Side-chain swaps in a nanobody designed against an OsmC family protein

The target was an OsmC family protein from Luteibacter, possibly a single domain of it.

Target sequence: MIDSKPVLIETTGGGAYQVAIAAQGPTFFADEPESVGGLATGPTPYEMLSGALGACTAMTMQMYARRKGLPVSKIQIAVAHSRDPASGRDRFDRQIYIEGPLEPDQTTRLMEIAERCPVGKTLSGGADLTSRRVDAPCGRAHEPPRDCMHEPAMLRTCEEFEATG

Starting nanobody, numbered sequentially along the chain: QVQLQESGGGLVQAGGSLRLSCAASGRTSSISIMGWYRQAPGKERELVATIANRGATLYADSVRGRFTIARDNAKNTVYLQMNSLNPEDTAVYYCNAIGLDPELRDYVKYWGQGTQVTVSS

The two are predicted to dock like this:
Amino acid sequence: MIDSKPVLIETTGGGAYQVAIAAQGPTFFADEPESVGGLATGPTPYEMLSGALGACTAMTMQMYARRKGLPVSKIQIAVAHSRDPASGRDRFDRQIYIEGPLEPDQTTRLMEIAERCPVGKTLSGGADLTSRRVDAPCGRAHEPPRDCMHEPAMLRTCEEFEATG
Amino acid sequence: QVQLQESGGGLVQAGGSLRLSCAASGRTSSISIMGWYRQAPGKERELVATIANRGATLYADSVRGRFTIARDNAKNTVYLQMNSLNPEDTAVYYCNAIGLDPELRDYVKYWGQGTQVTVSS
């Protein structure tokens, strides 16, 4: 499963928590809030996770809308993260706004495909996590991934969804 | 590129005050954090105080309550107000900045040349 360049995360030495993240596009920072000793120089890890879910959801809906010729002019998603105190499970709630002159059944289908975005499936189904220590630092990854697994997964999702109806 | 220029160091008697300045020039909009480190003779360089673009601050325990870091966004300048100085504060004080370089597509650390602070008893 390692056929794309890794995302590289490195502590900068700035503040207590600041890290630099190198992926496709410009490097950006992540951090923690001031209330817990951070400098708030970038999103927190859970904010990045919410961003990944929301981005995948919006991109999947947009791909479907384009494929079906739906008159969508904007999709906006707010993702709220919380933890159920009884069960201890994390919850990600998506509030989805769709702008455009859509018929009610078109809106229903867009909401259905939103629930099927690939990153959403990963979060709800879980993943295998492994770790190993290495003896040397990795070089900076400034090239885009050779195989963008997300776009093909969205395409498969759209094709499968279209087949159901 | 970012250039950092410190000023404001000097000799002061114990109990006195100094204000250090660090003026940033060049591509300063890419700076995320600015701060001050110090190095006394025979010691490792240590954090004194940092400030982020949006105003969050962090202080070393040894200076908390005595030193204040502040930022003047209009001048791209960070100040360290040092009050109640004691001889243990004697060191070279270095300005530091961490930012993003769009051409390198990576983060960069910048250091000033340092300014001497000497506190006499």

All structures, and every judgment of whether a swap strengthened, weakened or preserved binding, came from computation rather than measurement.

Round 1 combined T57M and Y107D in the binder. Thr57, in CDR2, had made a backbone hydrogen bond to target Glu34. Tyr107, in CDR3, had hydrogen-bonded to target Glu10 and lain against Thr12, Ala20, Phe29 and Arg140. The pair likely made a much looser binder than the parent sequence, which was kept. No reliable complex emerged. Trading a well-packed ring for a negative charge near Glu10 was a plausible cause, although neither swap was tested alone.

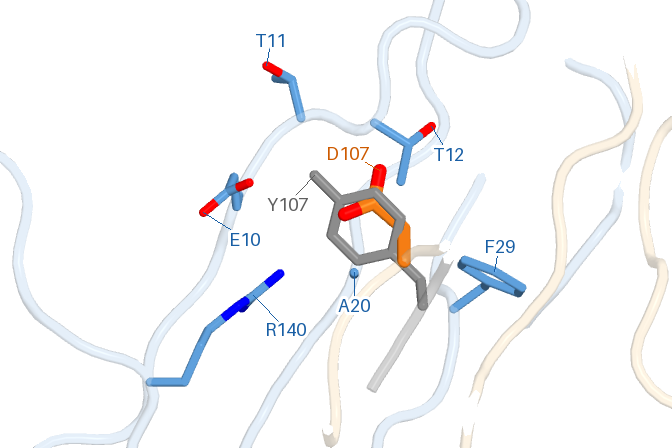
Y107D overlaid on the parent pose near target Glu10, Thr12 and Phe29, with the old side chain gray, the new one orange and target residues blue. Only one of the repeated predictions is pictured each time, with dashes for its possible hydrogen bonds; a bond that most other predictions lack is treated as absent in the text.

Round 2 tested T50R in CDR2, where Thr50 had only grazed target Leu39. The variant was expected to bind less tightly and was set aside. Arg50 hydrogen-bonded to the backbone of target Gly13 and Gly14, but binder Leu58 lost its contact with Gly15. Arginine's length or charge may have cost more than its bonds returned.

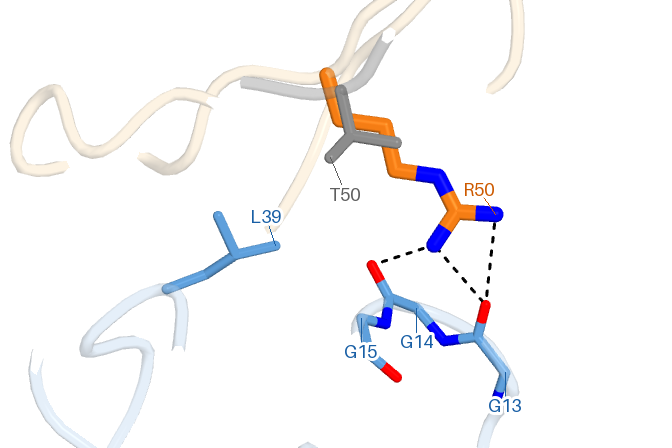
T50R beside target Gly13, Gly14, Gly15 and Leu39.

Round 3 paired S32T with T57V. Ser32, in CDR1, had hydrogen-bonded to target Gln18 and touched Phe29, while Thr57 had its backbone bond to Glu34. The model expected binding to hold, and the parent sequence stayed. Thr32 rested on target Phe29 and Thr41, and Val57 made little contact. Both original hydrogen bonds disappeared, suggesting that they were dispensable or offset by new bonds from CDR3 to target Thr27.

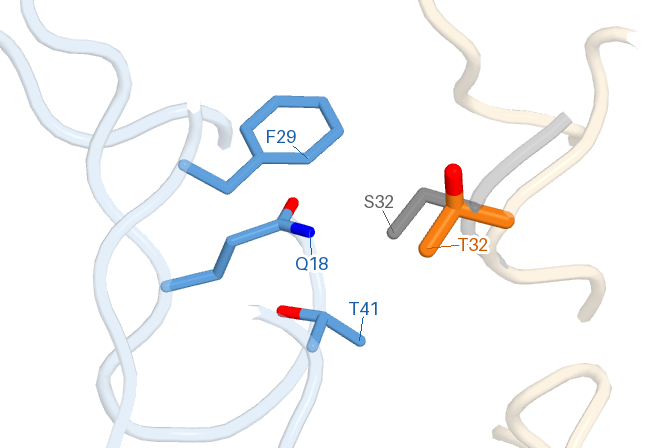
S32T with target Gln18, Phe29 and Thr41.

Round 4 introduced D106R in CDR3, where Asp106 had formed a salt bridge with target Arg140. Predicted binding got worse, and the swap was dropped. The variant could not be placed with confidence. Reversing the charge probably turned attraction to Arg140 into repulsion.

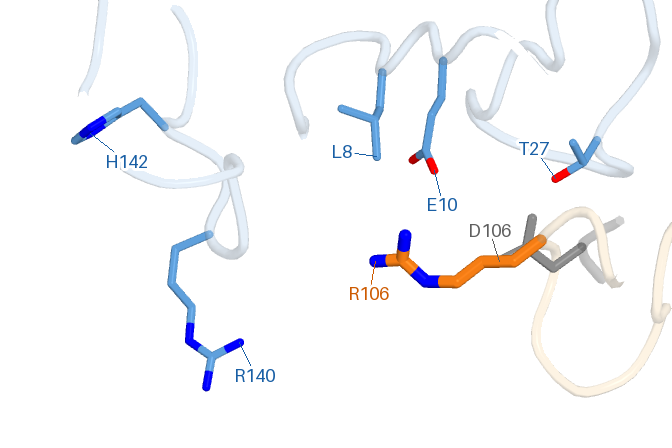
D106R near target Glu10, Thr27, Arg140 and His142.

Round 5 tried T50Q, again replacing the threonine that skimmed target Leu39. Of the two sequences, the better predicted binder was the variant, which became the parent sequence. Gln50 packed against target Gly14 and hydrogen-bonded to the backbone of Gly13 and Gly15, although binder Thr57 lost its bond to Glu34. Glycines leave their backbone accessible, and a neutral amide, longer than threonine but smaller than arginine, apparently suited this loop.

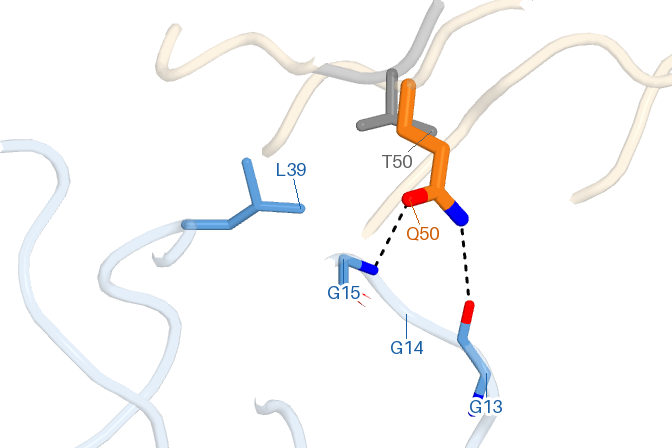
T50Q beside target Gly13, Gly14, Gly15 and Leu39.

Round 6 combined A56Y and Y107R. Ala56, in CDR2, had sat against target Glu34 and Leu39, and Tyr107 had bonded to Glu10 while covering Thr12, Ala20 and Phe29. These swaps likely loosened binding greatly and were not retained. The binding mode became uncertain. Arginine could in principle pair with Glu10, but loss of the ring, crowding at position 56, or both may have outweighed that.

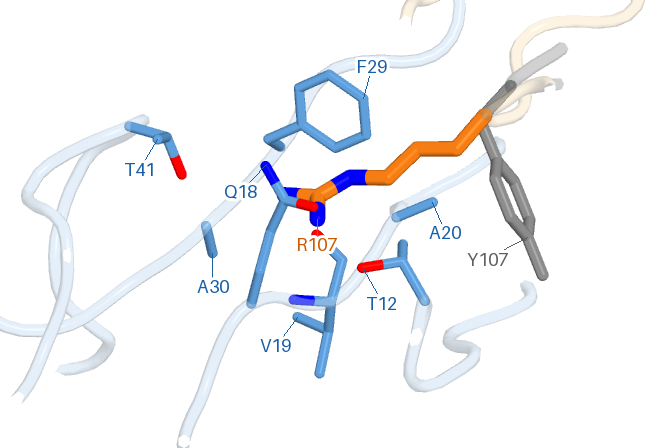
Y107R overlaid on the parent pose near target Thr12, Ala20 and Phe29.

Round 7 made the swaps T57D and I98R. Thr57 now only brushed target Glu34 and Leu39, while Ile98, in CDR3, lay on Thr12 and Phe29. The variant was expected to bind far less tightly and was discarded. It yielded no dependable structure of the complex. An acid near Glu34 and a charge against Phe29 were both possible liabilities.

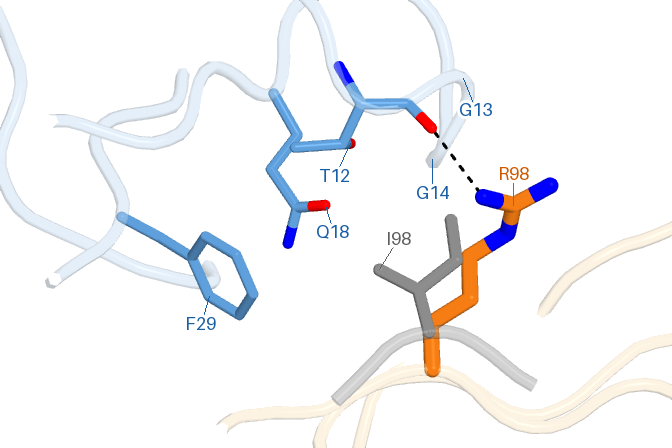
I98R near target Thr12, Gln18 and Phe29.

Round 8 tested S32Y, replacing the serine that bonded to target Gln18 and touched Phe29. The model expected binding to hold, so the parent sequence was unchanged. Tyr32 gave up the hydrogen bond and leaned on target Phe29 and Thr41. Added packing perhaps balanced the loss, and the position seemed to tolerate a range of sizes.

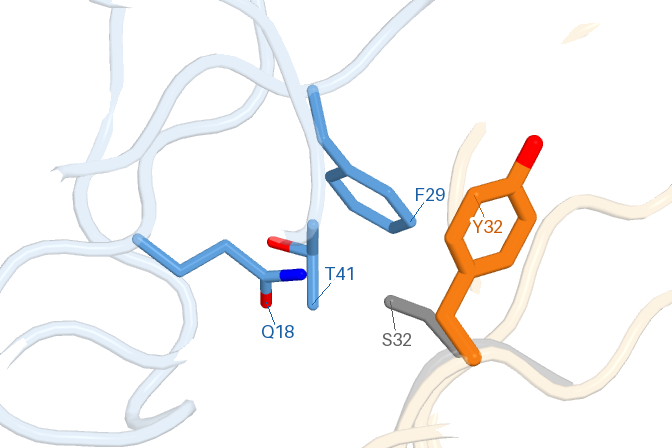
S32Y with target Gln18, Phe29 and Thr41.

Round 9 joined S32Y to I98T. In the parent sequence, Ser32 had contacted target Gln18 and Phe29, and Ile98 had contacted Thr12 and Phe29. Predicted binding got worse, and neither swap was kept. Both new residues touched Phe29, but Thr98 did not reach Thr12. Because S32Y alone had been neutral, the smaller, more polar side chain at position 98 was the likelier cause.

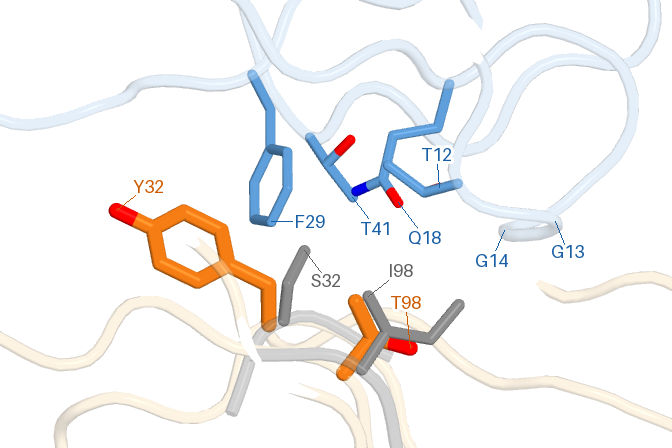
I98T and S32Y near target Thr12, Gln18 and Phe29.

Round 10 changed adjacent CDR3 residues through R105N and D106W. Arg105 had hydrogen-bonded to the backbone of target Gly25 and, through its own backbone, to Thr27. Asp106 had formed the salt bridge with Arg140. The better predicted binder, by a wide margin, was the variant, which became the parent sequence. Asn105 kept bonds to Gly25 and Thr27, added others to Thr27 and packed against Pro26. Trp106 spread over target Leu8, Glu10, Ala20, Ala22 and Thr27, and binder Tyr107 gained a bond to the Thr11 backbone. Covering this partly nonpolar strand surface, together with the added bonds, probably more than repaid the lost salt bridge, but the swaps' separate shares were unresolved.

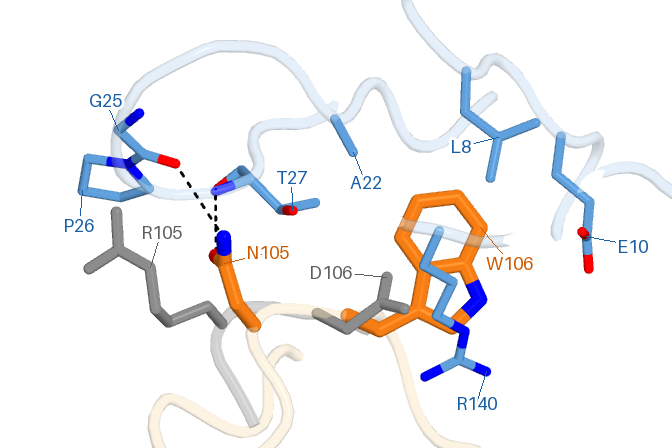
D106W and R105N with target Leu8, Glu10, Ala22, Gly25, Pro26 and Thr27.

Round 11 tested T57H, with Thr57 once more making its backbone bond to target Glu34. The swap likely made the binder neither tighter nor looser and was not adopted. His57 only grazed target Leu39, which binder Leu58 now contacted. This side chain appeared to contribute little.

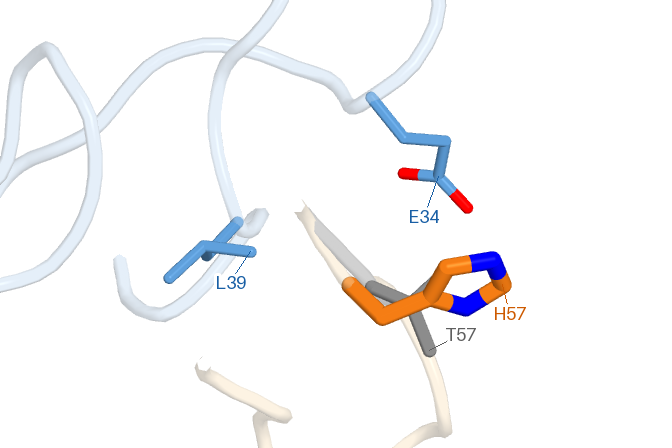
T57H near target Glu34 and Leu39.

Round 12 introduced A52L in CDR2, where Ala52 had rested against target Leu39. The variant was expected to bind much less tightly, so alanine stayed. The model found no convincing arrangement for the complex. Leucine was presumably too large for a space that a methyl group already filled.

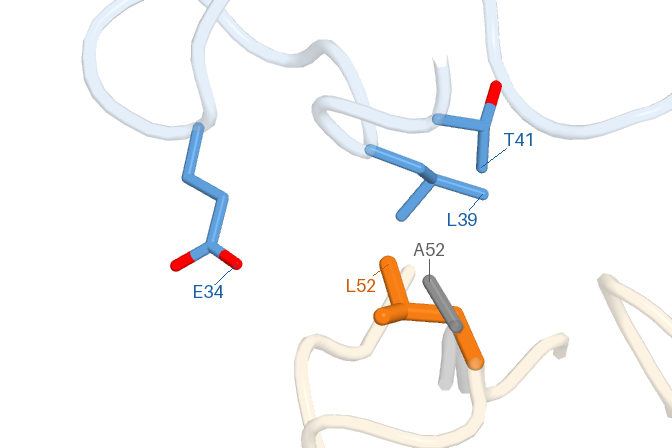
A52L near target Glu34, Leu39 and Thr41.

Round 13 tried N105S. Asn105 had hydrogen-bonded to target Gly25 and Thr27 and touched Pro26. The model expected binding to fall, and asparagine was retained. Ser105 preserved only the bond from its backbone to Thr27. Serine was probably too short to stand in for the amide, indicating that Asn105 made its own contribution alongside Trp106.

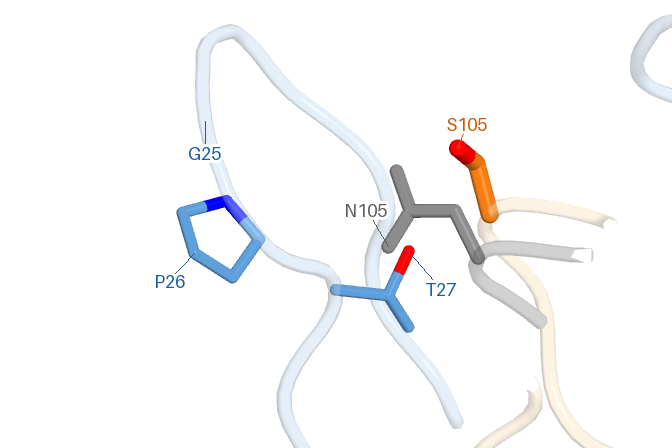
N105S beside target Gly25, Pro26 and Thr27.

Round 14 paired I33R with N105F. Ile33, in CDR1, had nestled against target Gly14, Leu39 and Thr41, while Asn105 had engaged Gly25, Pro26 and Thr27. Predicted binding got much worse, and the parent sequence stood. No trustworthy pose was obtained. One swap put a charge into a nonpolar contact and the other removed a hydrogen-bonding amide, so either could have been responsible.

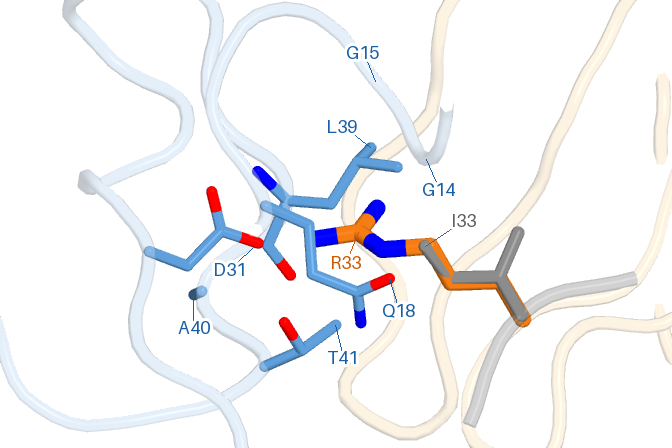
I33R overlaid on the parent pose near target Gly14, Leu39 and Thr41.

Round 15 combined G99E and Y107D in CDR3. Gly99 had lightly touched target Phe29, and Tyr107 had bonded to Glu10 and Thr11 while covering Thr12, Ala20 and Phe29. The parent sequence was by far the better predicted binder and was kept. The variant's position on the target was poorly defined. Removing the ring and adding acids near Glu10 and Phe29 offered a likely explanation, without singling out either swap.

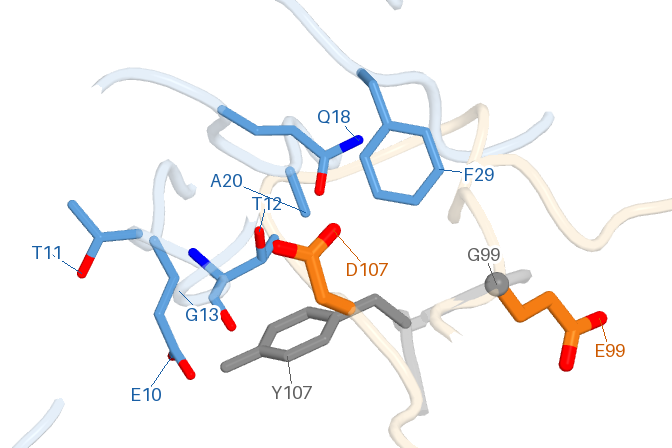
Y107D and G99E overlaid on the parent pose near target Glu10, Thr12, Ala20 and Phe29.

Round 16 made the swaps N105R and W106S. Asn105 had engaged target Gly25 through Thr27, and Trp106 had covered Leu8, Glu10, Ala20, Ala22 and Thr27. The pair likely made a far looser binder and was rejected. Arg105 still bonded to target Ala23, Gly25 and Thr27, but Ser106 merely brushed Thr27. The loss was consistent with a need for broad packing at position 106, although both residues had changed.

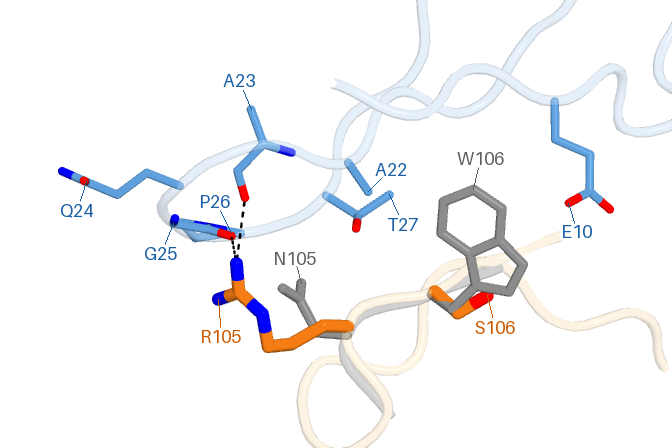
W106S and N105R near target Glu10, Ala22, Gly25 and Thr27.

The best design carried T50Q, R105N and D106W. It was predicted to bind far better than the starting nanobody, with moderate confidence in the modelled interface.

Final sequence: QVQLQESGGGLVQAGGSLRLSCAASGRTSSISIMGWYRQAPGKERELVAQIANRGATLYADSVRGRFTIARDNAKNTVYLQMNSLNPEDTAVYYCNAIGLDPELNWYVKYWGQGTQVTVSS

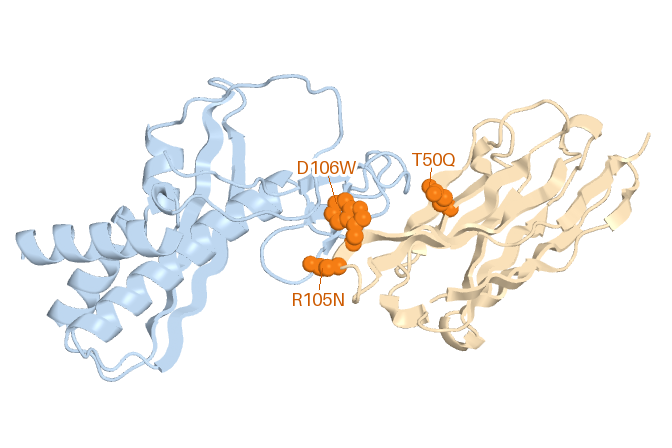
The whole final complex, with the target pale blue, the binder pale orange and the side chains that differ from the start as orange spheres.

Overall, the predictions favored a binder that covered the target's strands with aromatic rings and met its exposed backbone with neutral amides. In CDR3, this meant Trp106 over target Leu8, Ala20 and Ala22, Tyr107 between Glu10 and Phe29, and Asn105 along Gly25 to Thr27. In CDR2, it meant Gln50 against the target loop from Gly13 to Gly15. Nonpolar support came from binder Ile98 at target Thr12, the unvaried Leu100 at Phe29, and Ile33, Ala52 and Ala56 around Leu39. Binder positions 32 and 57 accepted several uncharged residues without predicted gain.

The predictions disfavored arginine at binder positions 50 and 106, extra bulk at 52, and shorter polar side chains at 98 and 105. Variants that replaced Tyr107 or Trp106, or placed a charge at 33, 57, 98 or 99, also fared poorly, though each carried a second swap that may have shared the blame.